# Reshaping a nanobody against a GOLD domain-containing protein

The target, a GOLD domain-containing protein from Cytophagales (possibly a single domain of it): MTQAFNVSTEGVLVLCTQAGLKGYYQDKTFDYDYPEGILPLINQGIALAITTESGDVVCLKVTFDTPSDVSSFQDLGTYQIQVQAENTLLFLDHATFTQICDWHKGDISKYEFDETYNPKVTLEDVPAGWYQVTVYGQTLDEFEEKECYIEMILIFTPINHQTNLKIKDIAAI

The starting nanobody: QVQLQESGGGLVQAGGSLRLSCAASGSTLSNKRVTWYRQAPGKQREWVATMYRRGGLSYASSVEGRFTLSRDNAKNTVYLQMNSLKPEDTAVYYCNLYEFPKHYWGQGTQVTVSS

Backbone model:
């Protein structure tokens, strides 16, 4: 299973779970400090994030298959995500992510996406469970005809349960 | 250091027009996400319109066709032109600038639409 997207980042590419984000902010306030504010979500399997230059567009590929060759790509780290039954996984730029967390208490259903300029980008058909997510990326030459300046591959591998990871920093490309 | 100043609010009769301004200092507004919100007394903050980094414009369904965003880069200012105003448009209007990693807010400008 492989899905592809073009995603604007506003300085951070965020993948998050809808139920996890809503659950986390029901009784917590949003912490605007970066990366400190998002690290607790990452370490609870609610989100992952990659720092990019502001305004970057990412050509993003998500796969459950082992890719044949990533040797030209930078390893941007390994994360864990919990997919709950009937949960939605989505990609957000950082401006949108921070608005949802602060103004809507993590409730993505309250945010108004724009079909053309800020579409809701969901990852489809992911079975419930825990996943290890390995992220690879590479920058593209500025003279290329593509609409994006970064390529990323996210590789999902099912795991039985979360390990006790302590992510302290967020990879940048 | 980044500061936003809204202006252009006031009292207007239903069917009238106002133009709100959001002027920035300490940062530029060009190629950045700028959003207008409004809040009426006793209500939650409501999204009104967004100017996206790449120039796209989007509007809440309640204001589409009546409100128009524009930008003057020389004055470092974003405008919200509000036409065919209704009493339900009465609110304090806030300008928001996203500049990684934070959102910045102005102090707001009052719009009152009398019937």
């Amino acid at each position: 299973m492989t899905q592809a997207f073009n995603v604007s980042t506003e300085g951070v590419l965020v993948l998050c779970t809808q139920a996890g984000l809503k659950g986390y902010y029901q009784d917590k306030t949003f912490d605007y400090d970066y990366p400190e504010g998002i690290l607790p979500l990452i370490n609870q399997g609610i989100a992952l994030a990659i720092t990019t230059e502001s305004g970057d567009v990412v050509c993003l590929k998500v796969t459950f298959d082992t890719p044949s060759d990533v040797s030209s790509f930078q390893d941007l780290g390994t994360y864990q995500i919990q997919v709950q039954a009937e949960n939605t996984l989505l990609f957000l730029d950082h401006a949108t992510f921070t608005q949802i967390c602060d103004w809507h208490k993590g409730d993505i259903s309250k945010y108004e996406f724009d079909e053309t300029y800020n579409p809701k980008v969901t990852l489809e058909d992911v079975p419930a469970g825990w996943y290890q997510v390995t992220v690879y990326g590479q920058t593209l030459d500025e003279f290329e005809e593509k609409e994006c300046y970064i390529e990323m591959i996210l590789i999902f591998t099912p795991i039985n349960h979360q390990t006790n990871l302590k992510i302290k920093d967020i990879a940048a490309i | 250091q980044v500061q936003l100043q809204e202006s252009g609010g006031g009292l207007v009769q239903a069917g009238g027009s106002l133009r709100l301004s959001c002027a920035a200092s300490g940062s530029t507004l060009s190629n950045k996400r700028v959003t207008w919100y409004r809040q009426a007394p006793g209500k939650q903050r409501e999204w009104v319109a967004t100017m996206y980094r790449r120039g796209g414009l989007s509007y809440a369904s309640s204001v589409e066709g009546r409100f128009t965003l524009s930008r003057d880069n020389a004055k470092n200012t974003v405008y919200l032109q509000m036409n065919s105003l209704k009493p339900e448009d009465t609110a304090v209007y806030y300008c928001n600038l996203y500049e990684f990693p934070k959102h910045y807010w102005g102090q707001g400008t009052q719009v009152t639409v009398s019937s």

The site combines a helical stretch of the target, from H94 to W103, with neighboring loops and strands. It offers acidic side chains (E10, D93, E112, D114) and aromatic ones (Y32, Y34, W103, Y117). Numbering is sequential along each chain and follows no antibody scheme.

Every structure and outcome here is predicted, and none rests on a binding measurement. In each round, a script makes replacements in the best design so far, called the baseline.

## Round 1: R53K and P101W

What happens with lysine at 53 in CDR2 and tryptophan at 101 in CDR3?

The modelled interface improves, and both replacements enter the baseline. Proline meets only target Y34, whereas tryptophan also reaches V12, I38, H94 and I170 and hydrogen-bonds to T51. Binder position 53 trades a salt bridge with target E10 and a hydrogen bond to S54 for a backbone hydrogen bond and packing with E10. Covering a largely nonpolar patch with the indole ring plausibly helps, though the two effects cannot be separated.

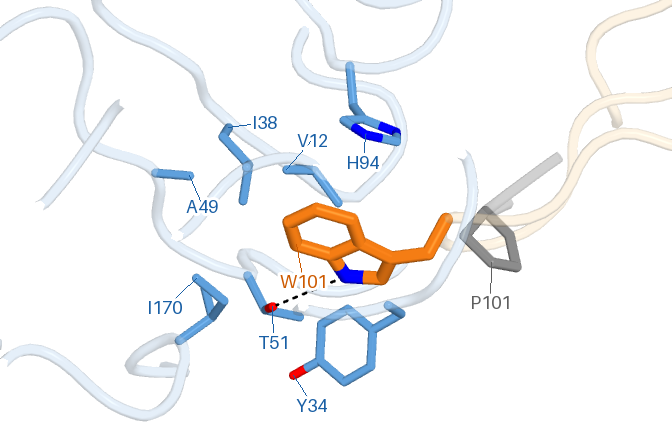
P101W, with the old side chain gray, the new one orange, and target residues including V12, Y34, T51 and H94 blue. Dashes in these pictures mark polar contacts in a single prediction; the discussion ignores those that don't recur across predictions.

## Round 2: R54Y and W101D

How do tyrosine at 54 in CDR2 and aspartate at 101 fare?

The calculation strongly disfavors them, so the baseline stands. Aspartate keeps only target Y34 from the tryptophan's patch, and its charge probably suits those surroundings poorly. Binder R54 rests against target V57, while tyrosine merely grazes D56. Both changes make the binder more negative opposite an acidic site.

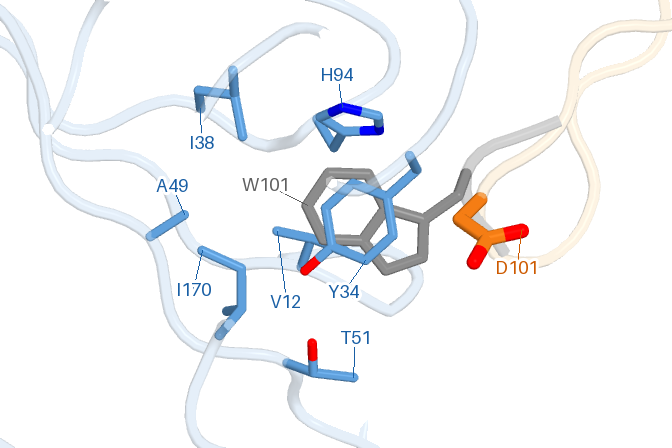
W101D among target V12, Y34, I38 and H94.

## Round 3: S30R and W101P

What if position 30 in CDR1 becomes arginine and 101 returns to proline?

The modelled interface deteriorates, and the pair is dropped. Neither residue at 30 makes lasting contact with the target. Proline again touches only target Y34, so the loss of the tryptophan's wider packing is the likelier cause.

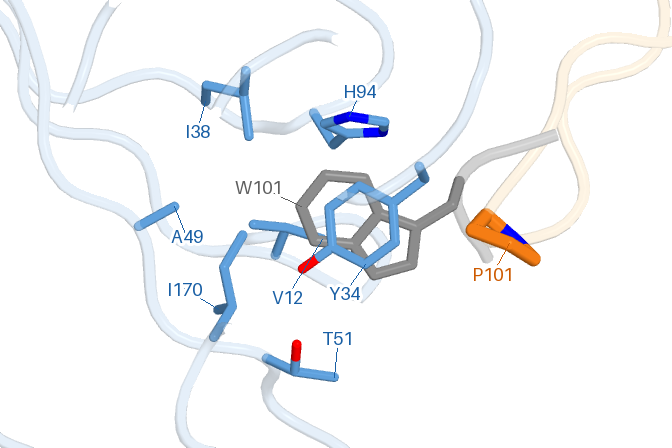
W101P beside target Y34, T51 and I170.

## Round 4: L57V and S58K

What comes of placing valine and lysine side by side in CDR2?

The pair is heavily disfavored and discarded. Valine loses leucine's faint touch on target Y117, while lysine keeps serine's contact with target D114 and adds E112. Lysine near acids looks attractive, but no salt bridge appears. Binder K53 and S61 lose their backbone hydrogen bonds to the target, which suggests a disturbed fit around the loop.

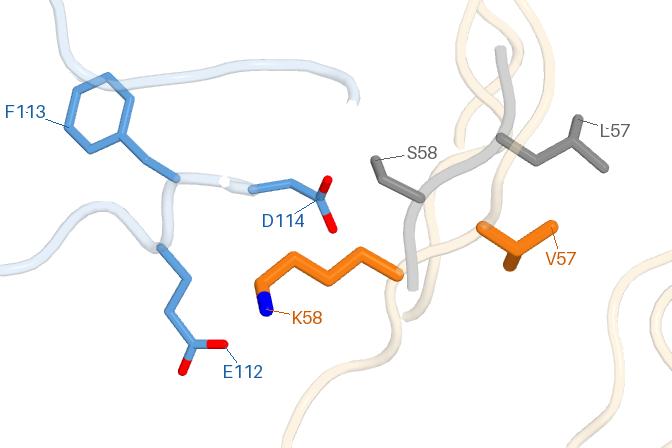
S58K and L57V with target E112, F113 and D114.

## Round 5: R33H and W101D

How does the design respond to histidine at 33 in CDR1 with aspartate at 101?

The modelled interface deteriorates sharply, with no reliable placement of the binder, and the baseline stays. Binder R33 forms salt bridges with target E10 and D93 and a hydrogen bond to T96. Histidine, shorter and mostly neutral, is unlikely to reproduce these, although the tryptophan is lost at the same time.

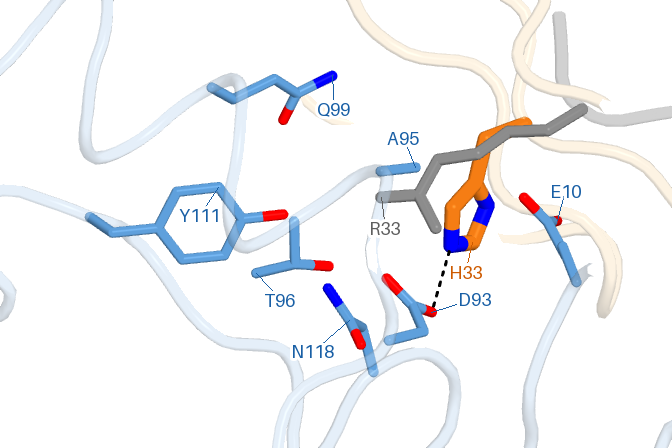
R33H near target E10, D93 and T96.

## Round 6: K53F and W101G

Where do phenylalanine at 53 and glycine at 101 leave the design?

It is disfavored by the calculation and set aside. Phenylalanine lies against target S8, T9, E10 and G55 but lacks the lysine's backbone hydrogen bond to E10. Glycine, having no side chain, only skims the area that tryptophan covers. The new packing apparently fails to repay these losses.

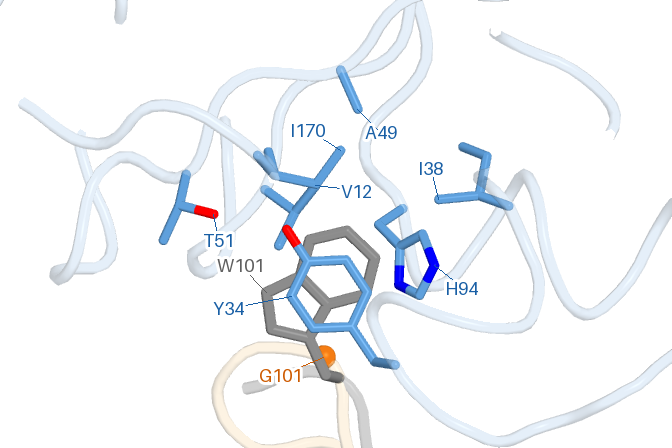
W101G facing target V12, Y34 and H94.

## Round 7: G56A and Y98P

What follows from alanine at 56 in CDR2 and proline at 98 in CDR3?

The calculation strongly disfavors the pair and finds no dependable pose, so neither is kept. Binder G56 only brushes target Y117, but binder Y98 sits against target H94 and A95 and hydrogen-bonds to H94. Proline removes the aromatic ring and hydroxyl and constrains the backbone. Losing glycine's flexibility may also matter.

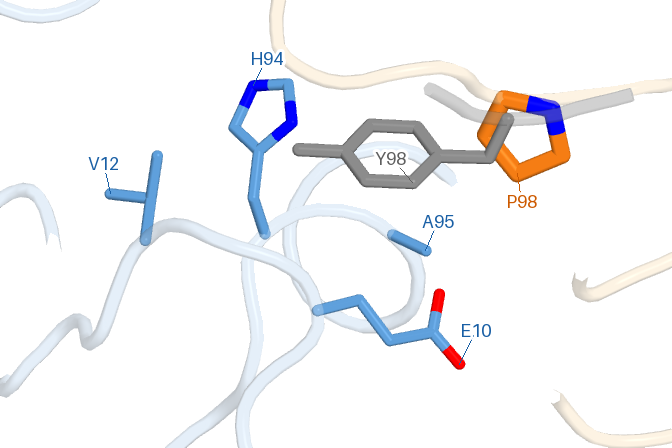
Y98P with target E10, V12, H94 and A95.

## Round 8: N31G and H103F

What do glycine at 31 in CDR1 and phenylalanine at 103 in CDR3 bring?

They are favored by the calculation and join the baseline. Position 31 has no stable target contact before or after. Phenylalanine gives up histidine's hydrogen bond to target T98 but packs against T98 and H94 as well as the existing partners Y32 and A95. A nonpolar ring seems to suit this helix face, though glycine could contribute through loop shape.

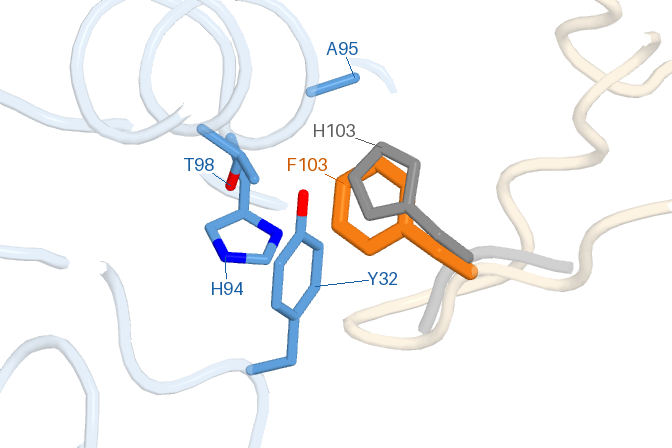
H103F against target Y32, H94, A95 and T98.

## Round 9: Y52K and Y59R

What if two CDR2 tyrosines become basic residues?

The modelled interface deteriorates severely, leaving the binder's position uncertain and the baseline unchanged. Binder Y52 lies on target Y117 and N118, while binder Y59 hardly reaches target E112. Added positive charge apparently cannot stand in for the rings, even at an acidic site.

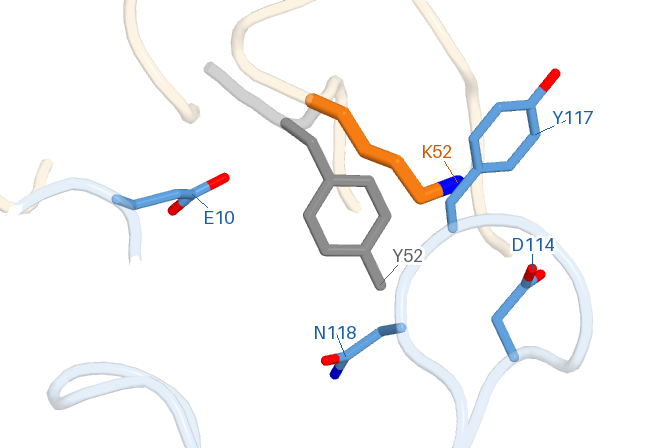
Y52K laid onto the baseline's pose, near target D114, Y117 and N118.

## Round 10: R33P and S58F

How do proline at 33 and phenylalanine at 58 perform?

They are strongly disfavored, yield no trustworthy pose and are dropped. Proline cannot supply the arginine's salt bridges to target E10 and D93. Phenylalanine puts bulk where a small serine meets target D114, so either change could be responsible.

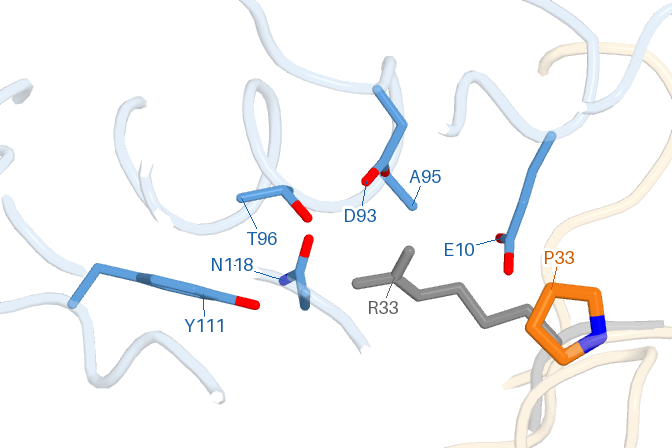
R33P laid onto the baseline's pose, near target E10, D93 and T96.

## Round 11: K53R and S58E

What results when 53 reverts to arginine and 58 becomes glutamate?

The calculation heavily disfavors the variant and cannot place it reliably, so the baseline holds. By now binder K53 has a salt bridge with target D56 besides its E10 contacts. Arginine keeps the charge and is accommodated in the starting design, so suspicion falls on glutamate, which target D114 may repel.

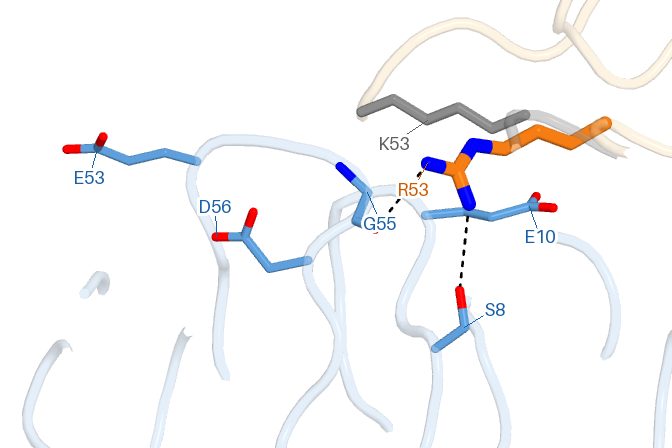
K53R with target S8, E10, G55 and D56.

## Round 12: Y59E and Y98K

What is the effect of glutamate at 59 with lysine at 98?

The modelled interface deteriorates greatly, no clear pose emerges, and both are discarded. Lysine lacks the flat ring that binder Y98 lays against target H94 and A95. Glutamate replaces a marginal contact with target E112 by a possible clash of like charges.

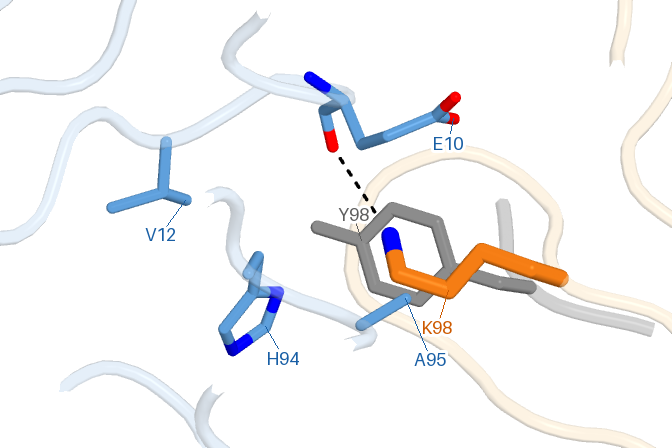
Y98K beside target E10, H94 and A95.

## Round 13: Y52I and R54E

How does CDR2 take isoleucine at 52 and glutamate at 54?

The pair is strongly disfavored and left behind. Isoleucine retains the tyrosine's partners, target Y117 and N118. Glutamate loses the arginine's packing on target D56 and V57 and scarcely touches Y117. Reversing the charge near D56 is a plausible cause, and binder K53, S58 and S61 also lose contacts.

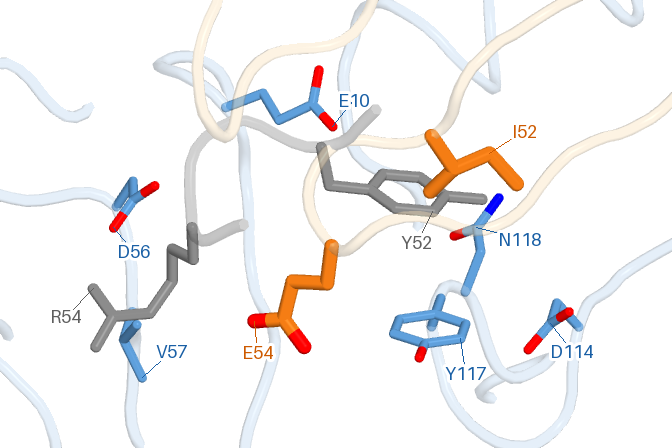
Y52I and R54E with target D56, V57, Y117 and N118.

## Round 14: Y52F and R54L

What about phenylalanine and leucine at those same positions?

The modelled interface again deteriorates sharply, and the baseline remains. Phenylalanine still meets target Y117 and N118, but leucine has no lasting contact with D56, V57 or the rest of the target. This points to the loss of binder R54, without excluding a role for the tyrosine hydroxyl.

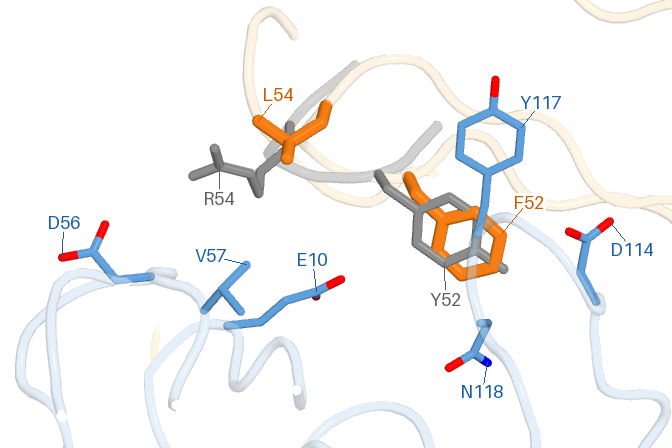
Y52F and R54L with target D56, V57, Y117 and N118.

## Round 15: N96W and W101T

What happens in CDR3 with tryptophan at 96 and threonine at 101?

The modelled interface improves, and both replacements carry forward. Asparagine makes no steady contact, whereas the new tryptophan spreads across target A95, T98, Q99 and W103. Threonine keeps only target Y34 from the old tryptophan's patch. Since the other rounds that remove W101 are disfavored, the added helix packing probably outweighs a loss at 101.

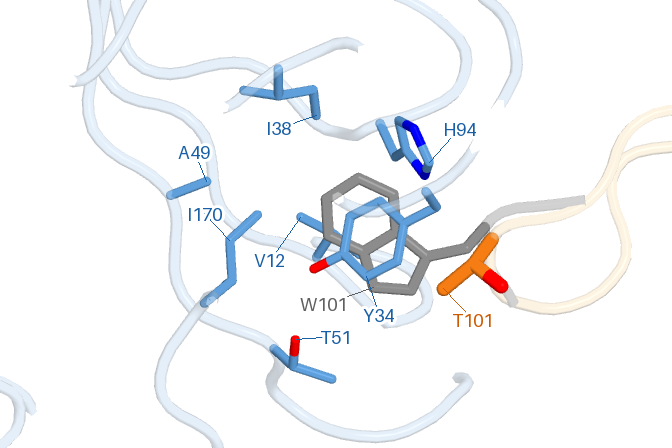
W101T among target V12, Y34, T51 and H94.

## Round 16: T101Y and F103Y

How do tyrosines at both 101 and 103 fare?

The calculation disfavors them by a wide margin, and neither is adopted. Binder Y101 reaches beyond target Y34 to V12 and T51. Binder Y103 gains a hydrogen bond to target T98 but loses H94 and A95, and binder K53 and R54 lose contacts too. Reduced packing on the helix and at CDR2 may outweigh the gains.

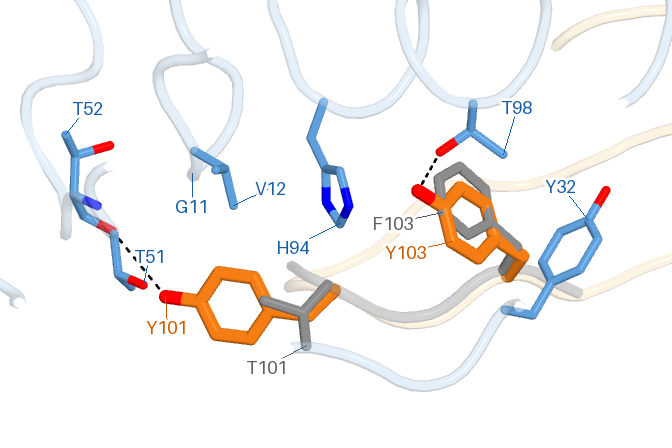
F103Y and T101Y with target V12, Y32, T51, H94 and T98.

## Round 17: Y52F and F103L

What do phenylalanine at 52 and leucine at 103 do?

The modelled interface deteriorates steeply, so the baseline is retained. Position 52 keeps target Y117 and N118, while leucine holds target Y32 and T98 but loses H94 and A95. Binder K53 and R54 again lose contacts. The resemblance to the previous round implicates position 103, though Y52F is never tested alone.

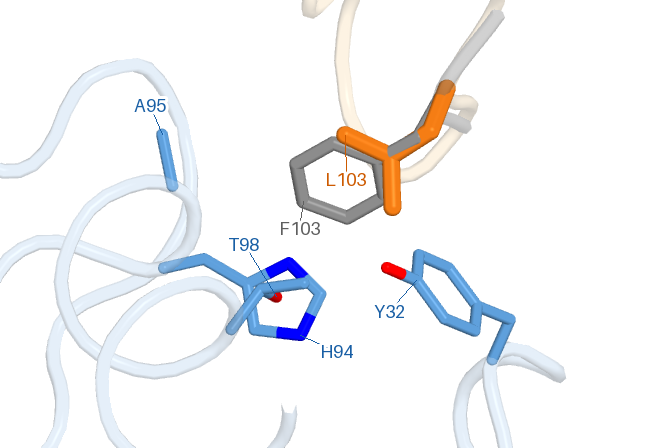
F103L against target Y32, H94, A95 and T98.

## The resulting design

The best design comes from round 15: QVQLQESGGGLVQAGGSLRLSCAASGSTLSGKRVTWYRQAPGKQREWVATMYKRGGLSYASSVEGRFTLSRDNAKNTVYLQMNSLKPEDTAVYYCWLYEFTKFYWGQGTQVTVSS

It differs from the start by N31G, R53K, N96W, P101T and H103F. The calculation strongly favors it over the starting nanobody and predicts its interface with confidence.

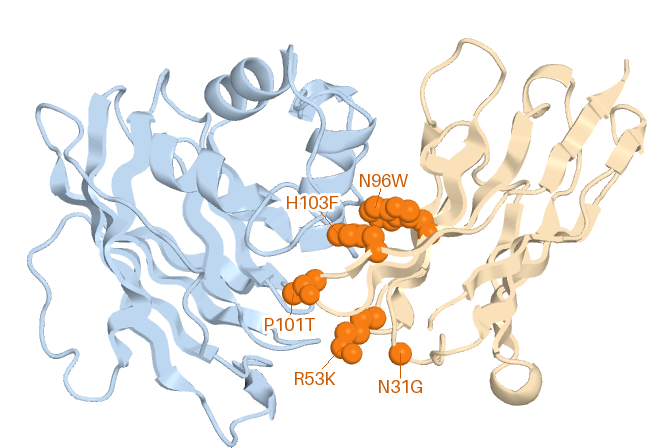
The whole final complex, with the target pale blue, the binder pale orange, and side chains that differ from the start as orange spheres.

## What this target wants from a binder

Replacements always come in pairs here, so preferences at single positions are inferences.

Along the target's helical stretch, the predictions favor aromatic packing from binder W96, Y98 and F103. Tyrosine and leucine at 103 both lose target H94 and A95, and a hydrogen bond to target T98 seems a poor substitute. Binder framework residues Y37 and R45 add packing on target W103, with R45 also forming a salt bridge to target D102.

At the acidic part of the site, the predictions favor well-placed basic residues: binder R33 pairing with target E10 and D93, K53 beside target E10, and R54 against target V57. They also favor keeping binder Y52 on target Y117 and N118, and a small serine at 58 beside target D114. At binder position 101, tryptophan appears useful, but threonine serves when W96 is present. The two tryptophans together are untested.

The predictions argue against acidic residues at binder positions 54, 58, 59 and 101, long or bulky side chains at 58, and giving up R33, Y52, R54 or Y98.